Client: The target is a BrnT family toxin from Mycobacteriaceae: MAMIWDTDRDEHLARHGVTIAQAEEALADPDRVVFIPDYKSKSGRSIRTIGFSSSFGDVLAVFTVQFEGDVYGLTAFRADKRDRGHYIEGGY

The starting minibinder is: MTDQEYAELNEALVRRLVKEKGITPVEAFEKSESFIETAKEKGLDRKGIKASIYREFGFPHLTEEEYRLLNQ

Predicted starting complex, target first:
């Protein structure tokens, strides 16, 4: 299983002030909270990961989807109050 | 349609879009997600979803997988 970011994802994440490296830091956070599926997913296919990114300096929400054995990065942005709450409770 | 059937439809459409339109899995996922969101908003049943696939993606025939999901 590999993590894949399409060539347009760096521009997409930059609209939220996030780099791919920062999203990957959050995905690798041992205290991350993962929703499978993402509770807002319309198809039930996307995954929401809430984790801390040290280079970003805050908690991020990172969105991915699995396809044919690989994991694809969709988007990432600063965690809102609800997701930050999930992180604090899960990091307990 | 059930949550599981929507997930299976999403996966089938993404696979087809990648193979037949030559777009990336992320782009295919976004198109399929938007289609499913619209289908749910409009309350389309299986028959309505079948009709919409042709209109939205230009697929003249259903794959076996799509046929199986949408003809129950």
């Amino acid at each position: 299983m590999a993590m894949i970011w399409d060539t347009d994802r760096d521009e997409h994440l930059a609209r939220h002030g996030v780099t791919i490296a920062q999203a990957e830091e959050a995905l690798a956070d041992p205290d991350r909270v993962v929703f499978i599926p993402d509770y807002k997913s319309k198809s039930g296919r996307s995954i929401r990961t809430i984790g801390f990114s040290s280079s970003f300096g805050d908690v991020l929400a990172v969105f991915t989807v699995q396809f044919e054995g690989d994991v694809y990065g969709l988007t990432a942005f600063r965690a809102d109050k609800r997701d930050r709450g999930h992180y604090i409770e899960g990091g307990y | 349609m059930t949550d599981q059937e929507y997930a299976e439809l999403n996966e089938a459409l993404v696979r087809r879009l990648v193979k037949e339109k030559g777009i990336t899995p992320v782009e295919a996922f976004e198109k399929s997600e938007s289609f499913i969101e619209t289908a749910k908003e409009k309350g389309l049943d299986r028959k309505g979803i079948k009709a919409s696939i042709y209109r939205e993606f230009g697929f003249p025939h259903l794959t076996e997988e799509e046929y199986r999901l949408l003809n129950q």

How does it sit?

Consultant: Every structure here, like every gain, loss or unchanged result, is computed rather than measured. The binder's first helix lies against target Ser43, Arg45 and Phe67. Its second helix covers a hydrophobic patch of target strand residues, Val65, Phe67, Tyr72 and Leu74, then hydrogen-bonds to the target loop at Lys42 and Ser43.

Client: What about leucine in place of Asn10? This first-helix asparagine touches target Ser43 and hydrogen-bonds to Arg45.

Consultant: Predicted affinity decreases sharply, and no reliable binding arrangement emerges. Leucine is similar in size but lacks the amide, so polarity probably matters here.

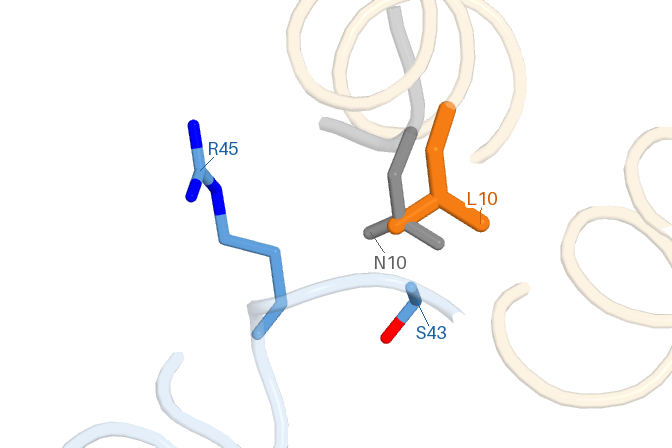
Leucine in place of Asn10 beside target Ser43 and Arg45, with the old side chain gray, the new orange and target residues blue. Here and below, any dashes link polar atoms that lie close in one sampled model; the description keeps to bonds found in a majority of the models.

Client: And glutamine in place of Ala7, with methionine in place of Glu37? The originals touch target Arg45 and Lys42, respectively.

Consultant: The predicted effect is negative. Both contacts persist and glutamine also reaches target Gly44, so the contacts don't explain the decline.

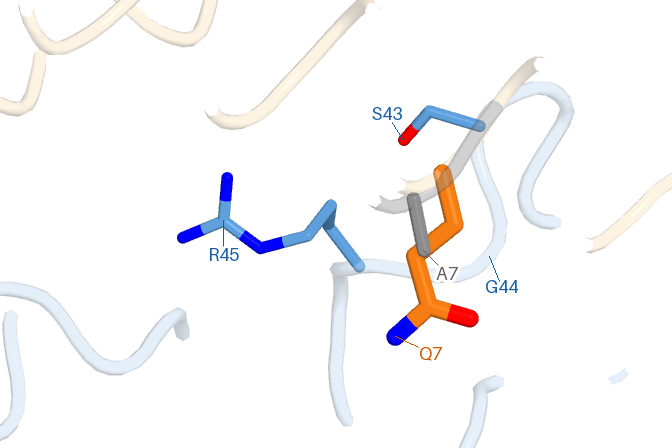
Glutamine in place of Ala7, near target Ser43, Gly44 and Arg45.

Client: The next step puts tryptophan in place of Asn10, target Arg45's partner, and glutamine in place of binder Lys40, which hydrogen-bonds to target Lys42's backbone.

Consultant: That design is predicted to bind more weakly. Tryptophan reaches target Arg45, Val65 and Phe67, but glutamine finds no lasting partner. The added packing may not repay the loss of both original hydrogen bonds.

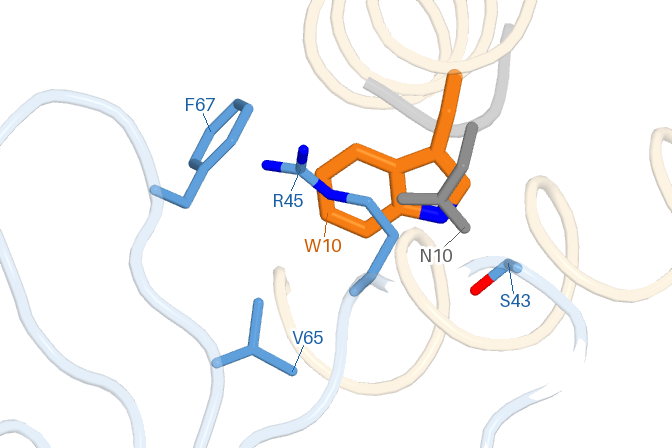
Tryptophan in place of Asn10, with target Ser43, Arg45, Val65 and Phe67.

Client: What of arginine in place of Thr24 and tyrosine in place of Glu33? The threonine, between the helices, hydrogen-bonds to target Asp6; the glutamate, to target Ser43 and the Lys42 backbone.

Consultant: Predicted affinity decreases. Arginine bonds to target Thr7 and tyrosine to target Ser41, while binder Asn10 loses its contacts. The first helix seems to shift, though either change could be responsible.

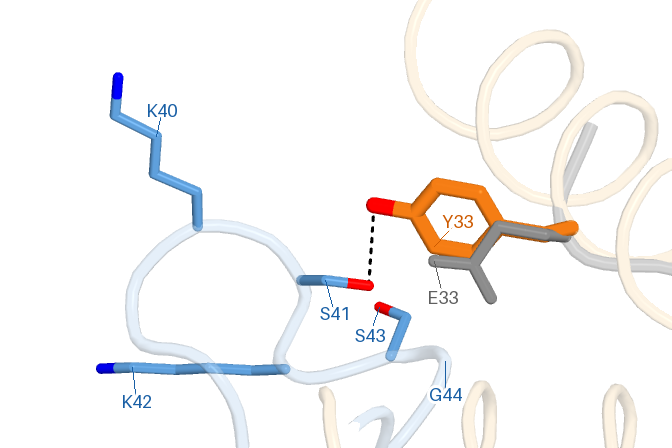
Tyrosine in place of Glu33, beside target Ser41, Lys42, Ser43 and Gly44.

Client: How about isoleucine in place of Phe29 and alanine in place of Glu37, both in the second helix? The ring rests against target Arg45, Ser46, Val65 and Leu74, the glutamate against target Lys42.

Consultant: The predicted effect is strongly negative, with no dependable placement of the binder. Isoleucine may underfill the ring's space, but alanine could contribute too.

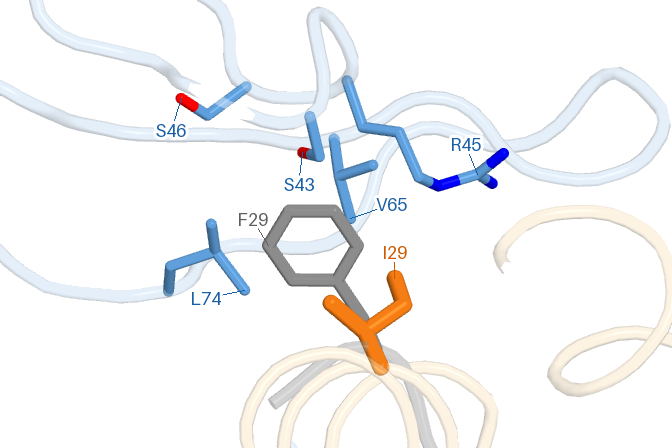
Isoleucine in place of Phe29, with target Arg45, Ser46, Val65 and Leu74.

Client: And tryptophan in place of Glu11, which grazes target Arg45, with alanine in place of Val26, which touches target Asp6, Tyr72 and Leu74?

Consultant: This variant is predicted to bind more weakly. Tryptophan meets target Arg45, Val65 and Phe67, but alanine touches only target Arg9. Reduced hydrophobic cover may be the cost, along with hydrogen bonds lost by binder Asn10 and Thr24.

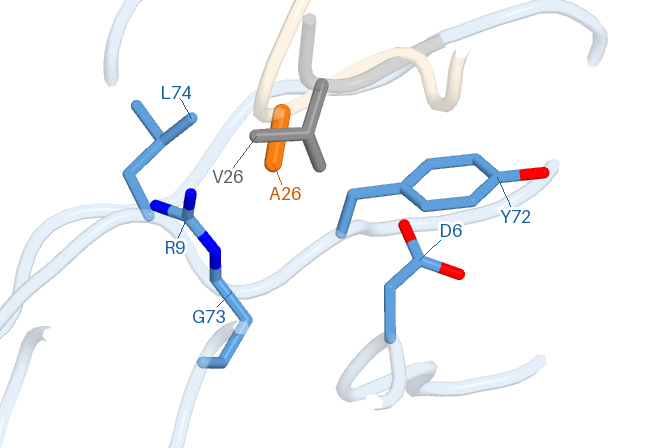
Alanine in place of Val26, near target Asp6, Arg9, Tyr72 and Leu74.

Client: What about histidine in place of that same Glu11, plus tryptophan in place of Glu30, which forms a salt bridge with target Arg9?

Consultant: Predicted affinity decreases. Histidine settles against target Arg45 and tryptophan against target Leu74, which perhaps cannot make up for the missing charge pair.

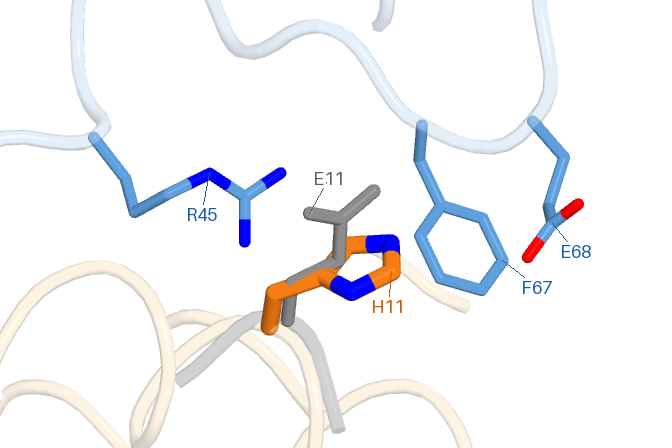
Histidine in place of Glu11, with target Arg45, Phe67 and Glu68.

Client: Suppose the only change is tyrosine in place of Phe29, over target Arg45, Ser46, Val65 and Leu74?

Consultant: The predicted effect is negative. Tyrosine keeps target Arg45 and Val65 but loses Ser46 and Leu74, and binder Asn10 loses its hydrogen bond. The site seems to have little tolerance for an added hydroxyl.

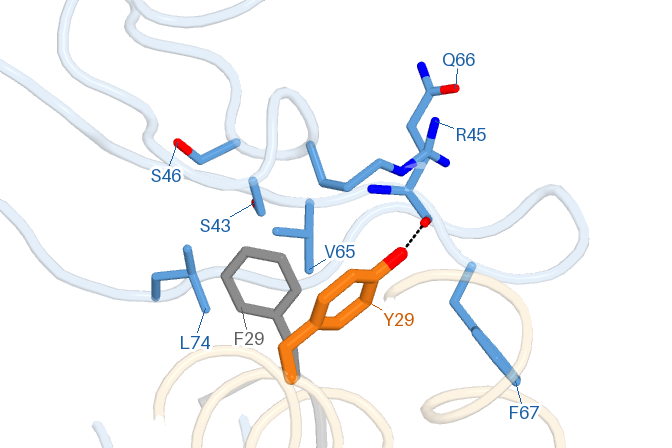
Tyrosine in place of Phe29, among target Arg45, Ser46, Val65 and Leu74.

Client: The next step has alanine in place of Arg15, which brushes target Phe67 and Glu68, and serine in place of Pro25, which rests on target Phe67 and Tyr72.

Consultant: Predicted affinity decreases greatly, and the binder's position becomes uncertain. Proline plausibly gives the second helix a rigid start and a nonpolar face for those rings, though its role isn't isolated.

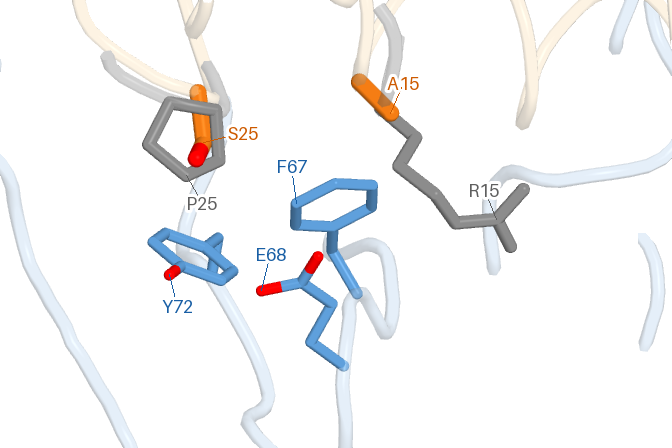
Serine in place of Pro25 and alanine in place of Arg15, with target Phe67, Glu68 and Tyr72.

Client: And phenylalanine in place of Leu62, a loop residue without lasting target contact?

Consultant: Predicted affinity is essentially unchanged, probably because phenylalanine also stays off the interface. The starting design remains the baseline.

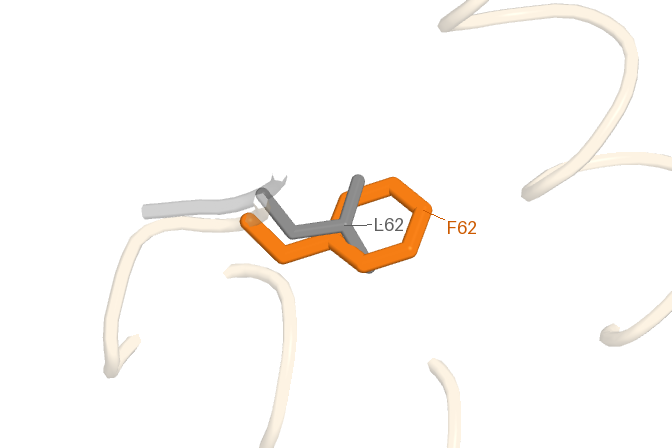
Phenylalanine in place of Leu62, with no target residue nearby.

Client: What about leucine in place of Glu11, at the fringe of target Arg45, with arginine in place of binder Lys42, which has no regular target partner?

Consultant: The predicted effect is positive, and both changes enter the baseline. Leucine lies against target Arg45 and Phe67, while the new arginine stays unengaged. Leucine plausibly extends the hydrophobic contact without the bulk of tryptophan or polarity of histidine, but none of these appears alone.

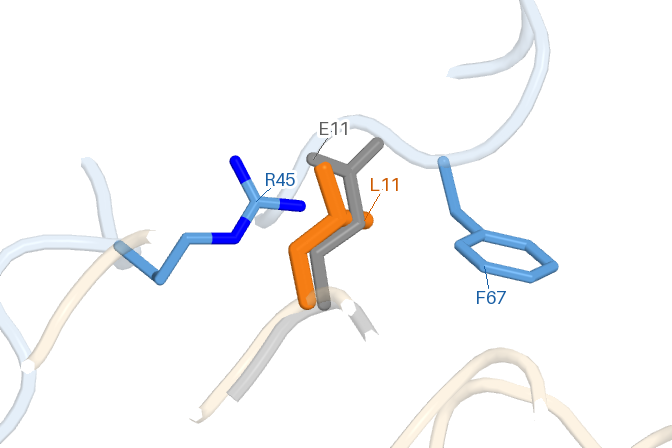
Leucine in place of Glu11, beside target Arg45 and Phe67.

Client: Then glycine in place of Arg15, now against target Phe67, and valine in place of Pro25, against target Phe67 and Tyr72?

Consultant: This design is predicted to bind far more weakly, with no trustworthy arrangement. Glycine may loosen the first helix, or valine may fit the rings poorly.

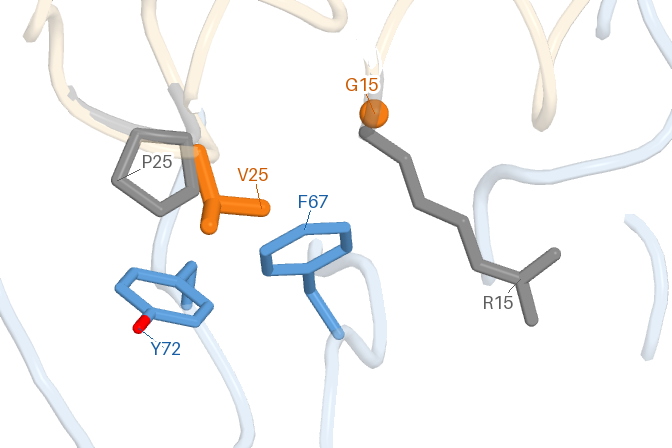
Valine in place of Pro25 and glycine in place of Arg15, laid onto the earlier design's pose beside target Phe67 and Tyr72.

Client: How about methionine in place of Val14, a first-helix contact of target Phe67?

Consultant: Predicted affinity increases, so methionine joins the baseline. It touches the same ring, and binder Val26 gains contact with target Arg9. The longer, flexible side chain may mould better to the aromatic surface.

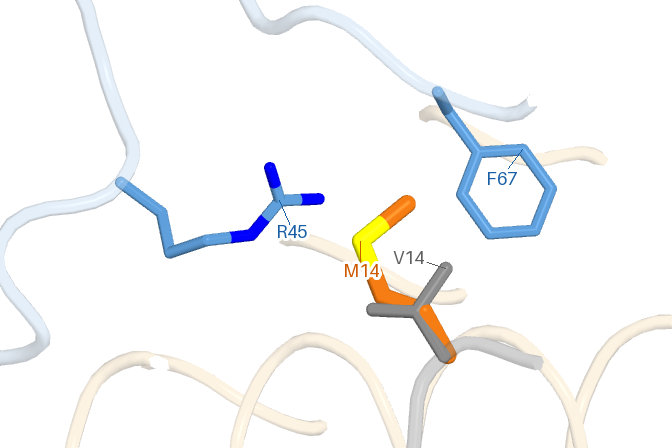
Methionine in place of Val14, near target Arg45 and Phe67.

Client: And phenylalanine in place of that Met14, against target Phe67?

Consultant: The predicted effect is strongly negative, leaving no convincing complex. Since valine and methionine both fit, a rigid ring is probably too bulky.

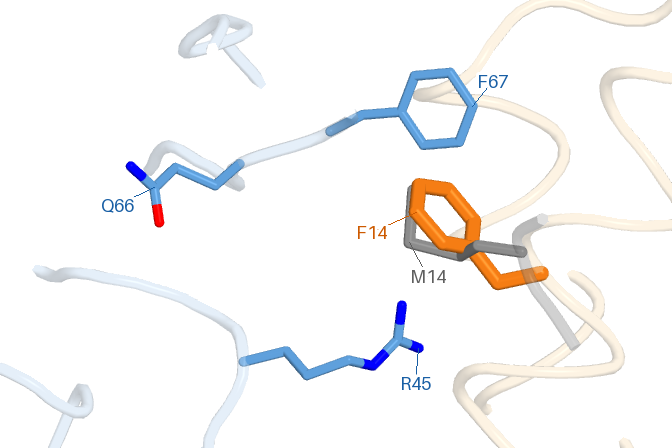
Phenylalanine in place of Met14, with target Arg45, Gln66 and Phe67.

Client: What of arginine in place of Glu33, which now hydrogen-bonds to target Ser41, Ser43 and the backbone of Lys42 and Ser43?

Consultant: Predicted affinity decreases. Arginine touches target Ser43 but makes none of those bonds. This loop seems to prefer a carboxylate acceptor, which neither arginine nor the earlier tyrosine supplies.

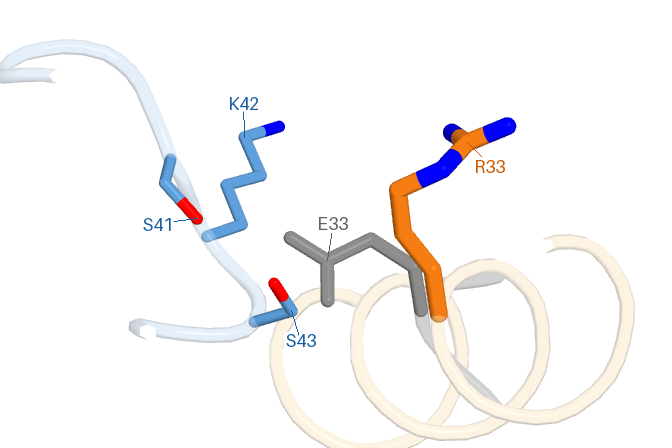
Arginine in place of Glu33, beside target Ser41, Lys42 and Ser43.

Client: The next step puts tryptophan in place of Tyr6, which skims target Ser43, and lysine in place of Pro60, a loop residue off the interface.

Consultant: That design is predicted to bind more tightly and becomes the baseline. Tryptophan still only skims target Ser43 and lysine finds no stable partner, so the contacts leave the gain unexplained.

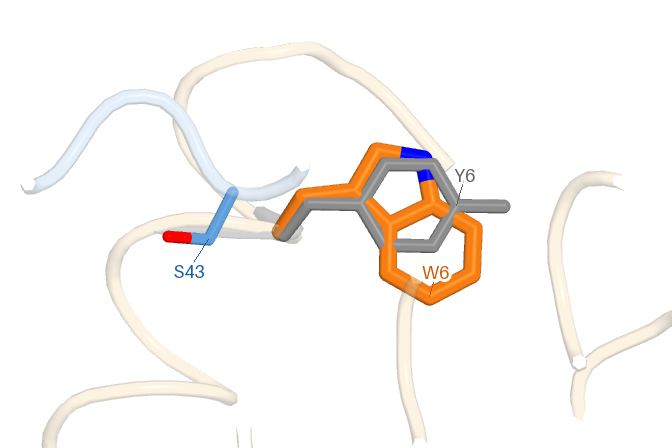
Tryptophan in place of Tyr6, near target Ser43.

Client: And tyrosine in place of Ala7, with tryptophan in place of Asn10? Alanine touches target Arg45 and now shares a backbone hydrogen bond with target Ser43; asparagine still bonds to target Arg45.

Consultant: Predicted affinity decreases steeply, and the binder has no clear seat. Two large rings may crowd the target loop, and every replacement of Asn10 tried removes its amide.

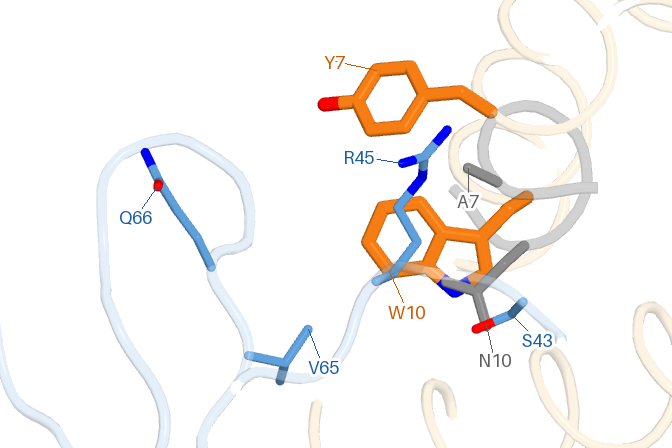
Tryptophan in place of Asn10 and tyrosine in place of Ala7, with target Ser43, Arg45, Val65 and Gln66.

Client: Which design is best overall?

Consultant: The baseline carrying Trp6, Leu11, Met14, Arg42 and Lys60, which is predicted to bind far more tightly than the start, with a confidently modelled interface.

Its sequence is: MTDQEWAELNLALMRRLVKEKGITPVEAFEKSESFIETAKERGLDRKGIKASIYREFGFKHLTEEEYRLLNQ

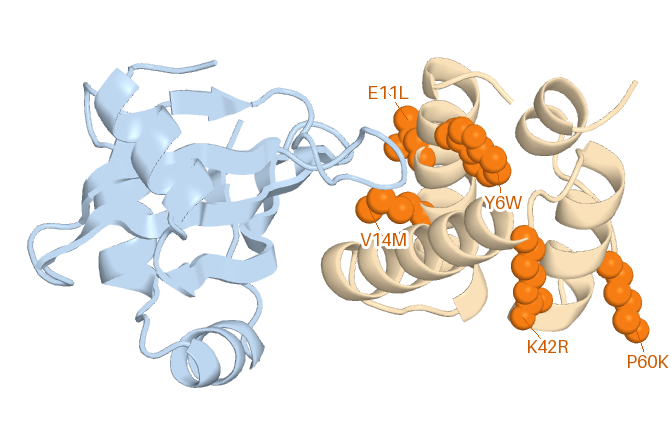
The whole final complex, target pale blue and binder pale orange, with side chains that differ from the start as orange spheres.

Client: So what does this target want from a binder?

Consultant: The predictions favor closely fitted hydrophobic cover for the target strands. Binder Leu11, Met14 and Val18 gather around target Phe67, binder Pro25 and Val26 cover target Tyr72, and binder Phe29 spans target Val65 and Leu74.

Around that patch, they favor specific polar partners: binder Asn10's amide for target Arg45, binder Glu33's carboxylate for the target loop from Ser41 to Ser43, binder Thr24 for target Asp6, and binder Glu30 for target Arg9. Binder Ala7 stays small beside that loop.

They argue against leucine at binder position 10, phenylalanine at 14, tyrosine at 29 and arginine at 33. Paired changes also caution against large rings at 7 and 10, and against replacing Arg15 and Pro25 together. Extra packing is favored where the existing hydrogen bonds and salt bridge survive.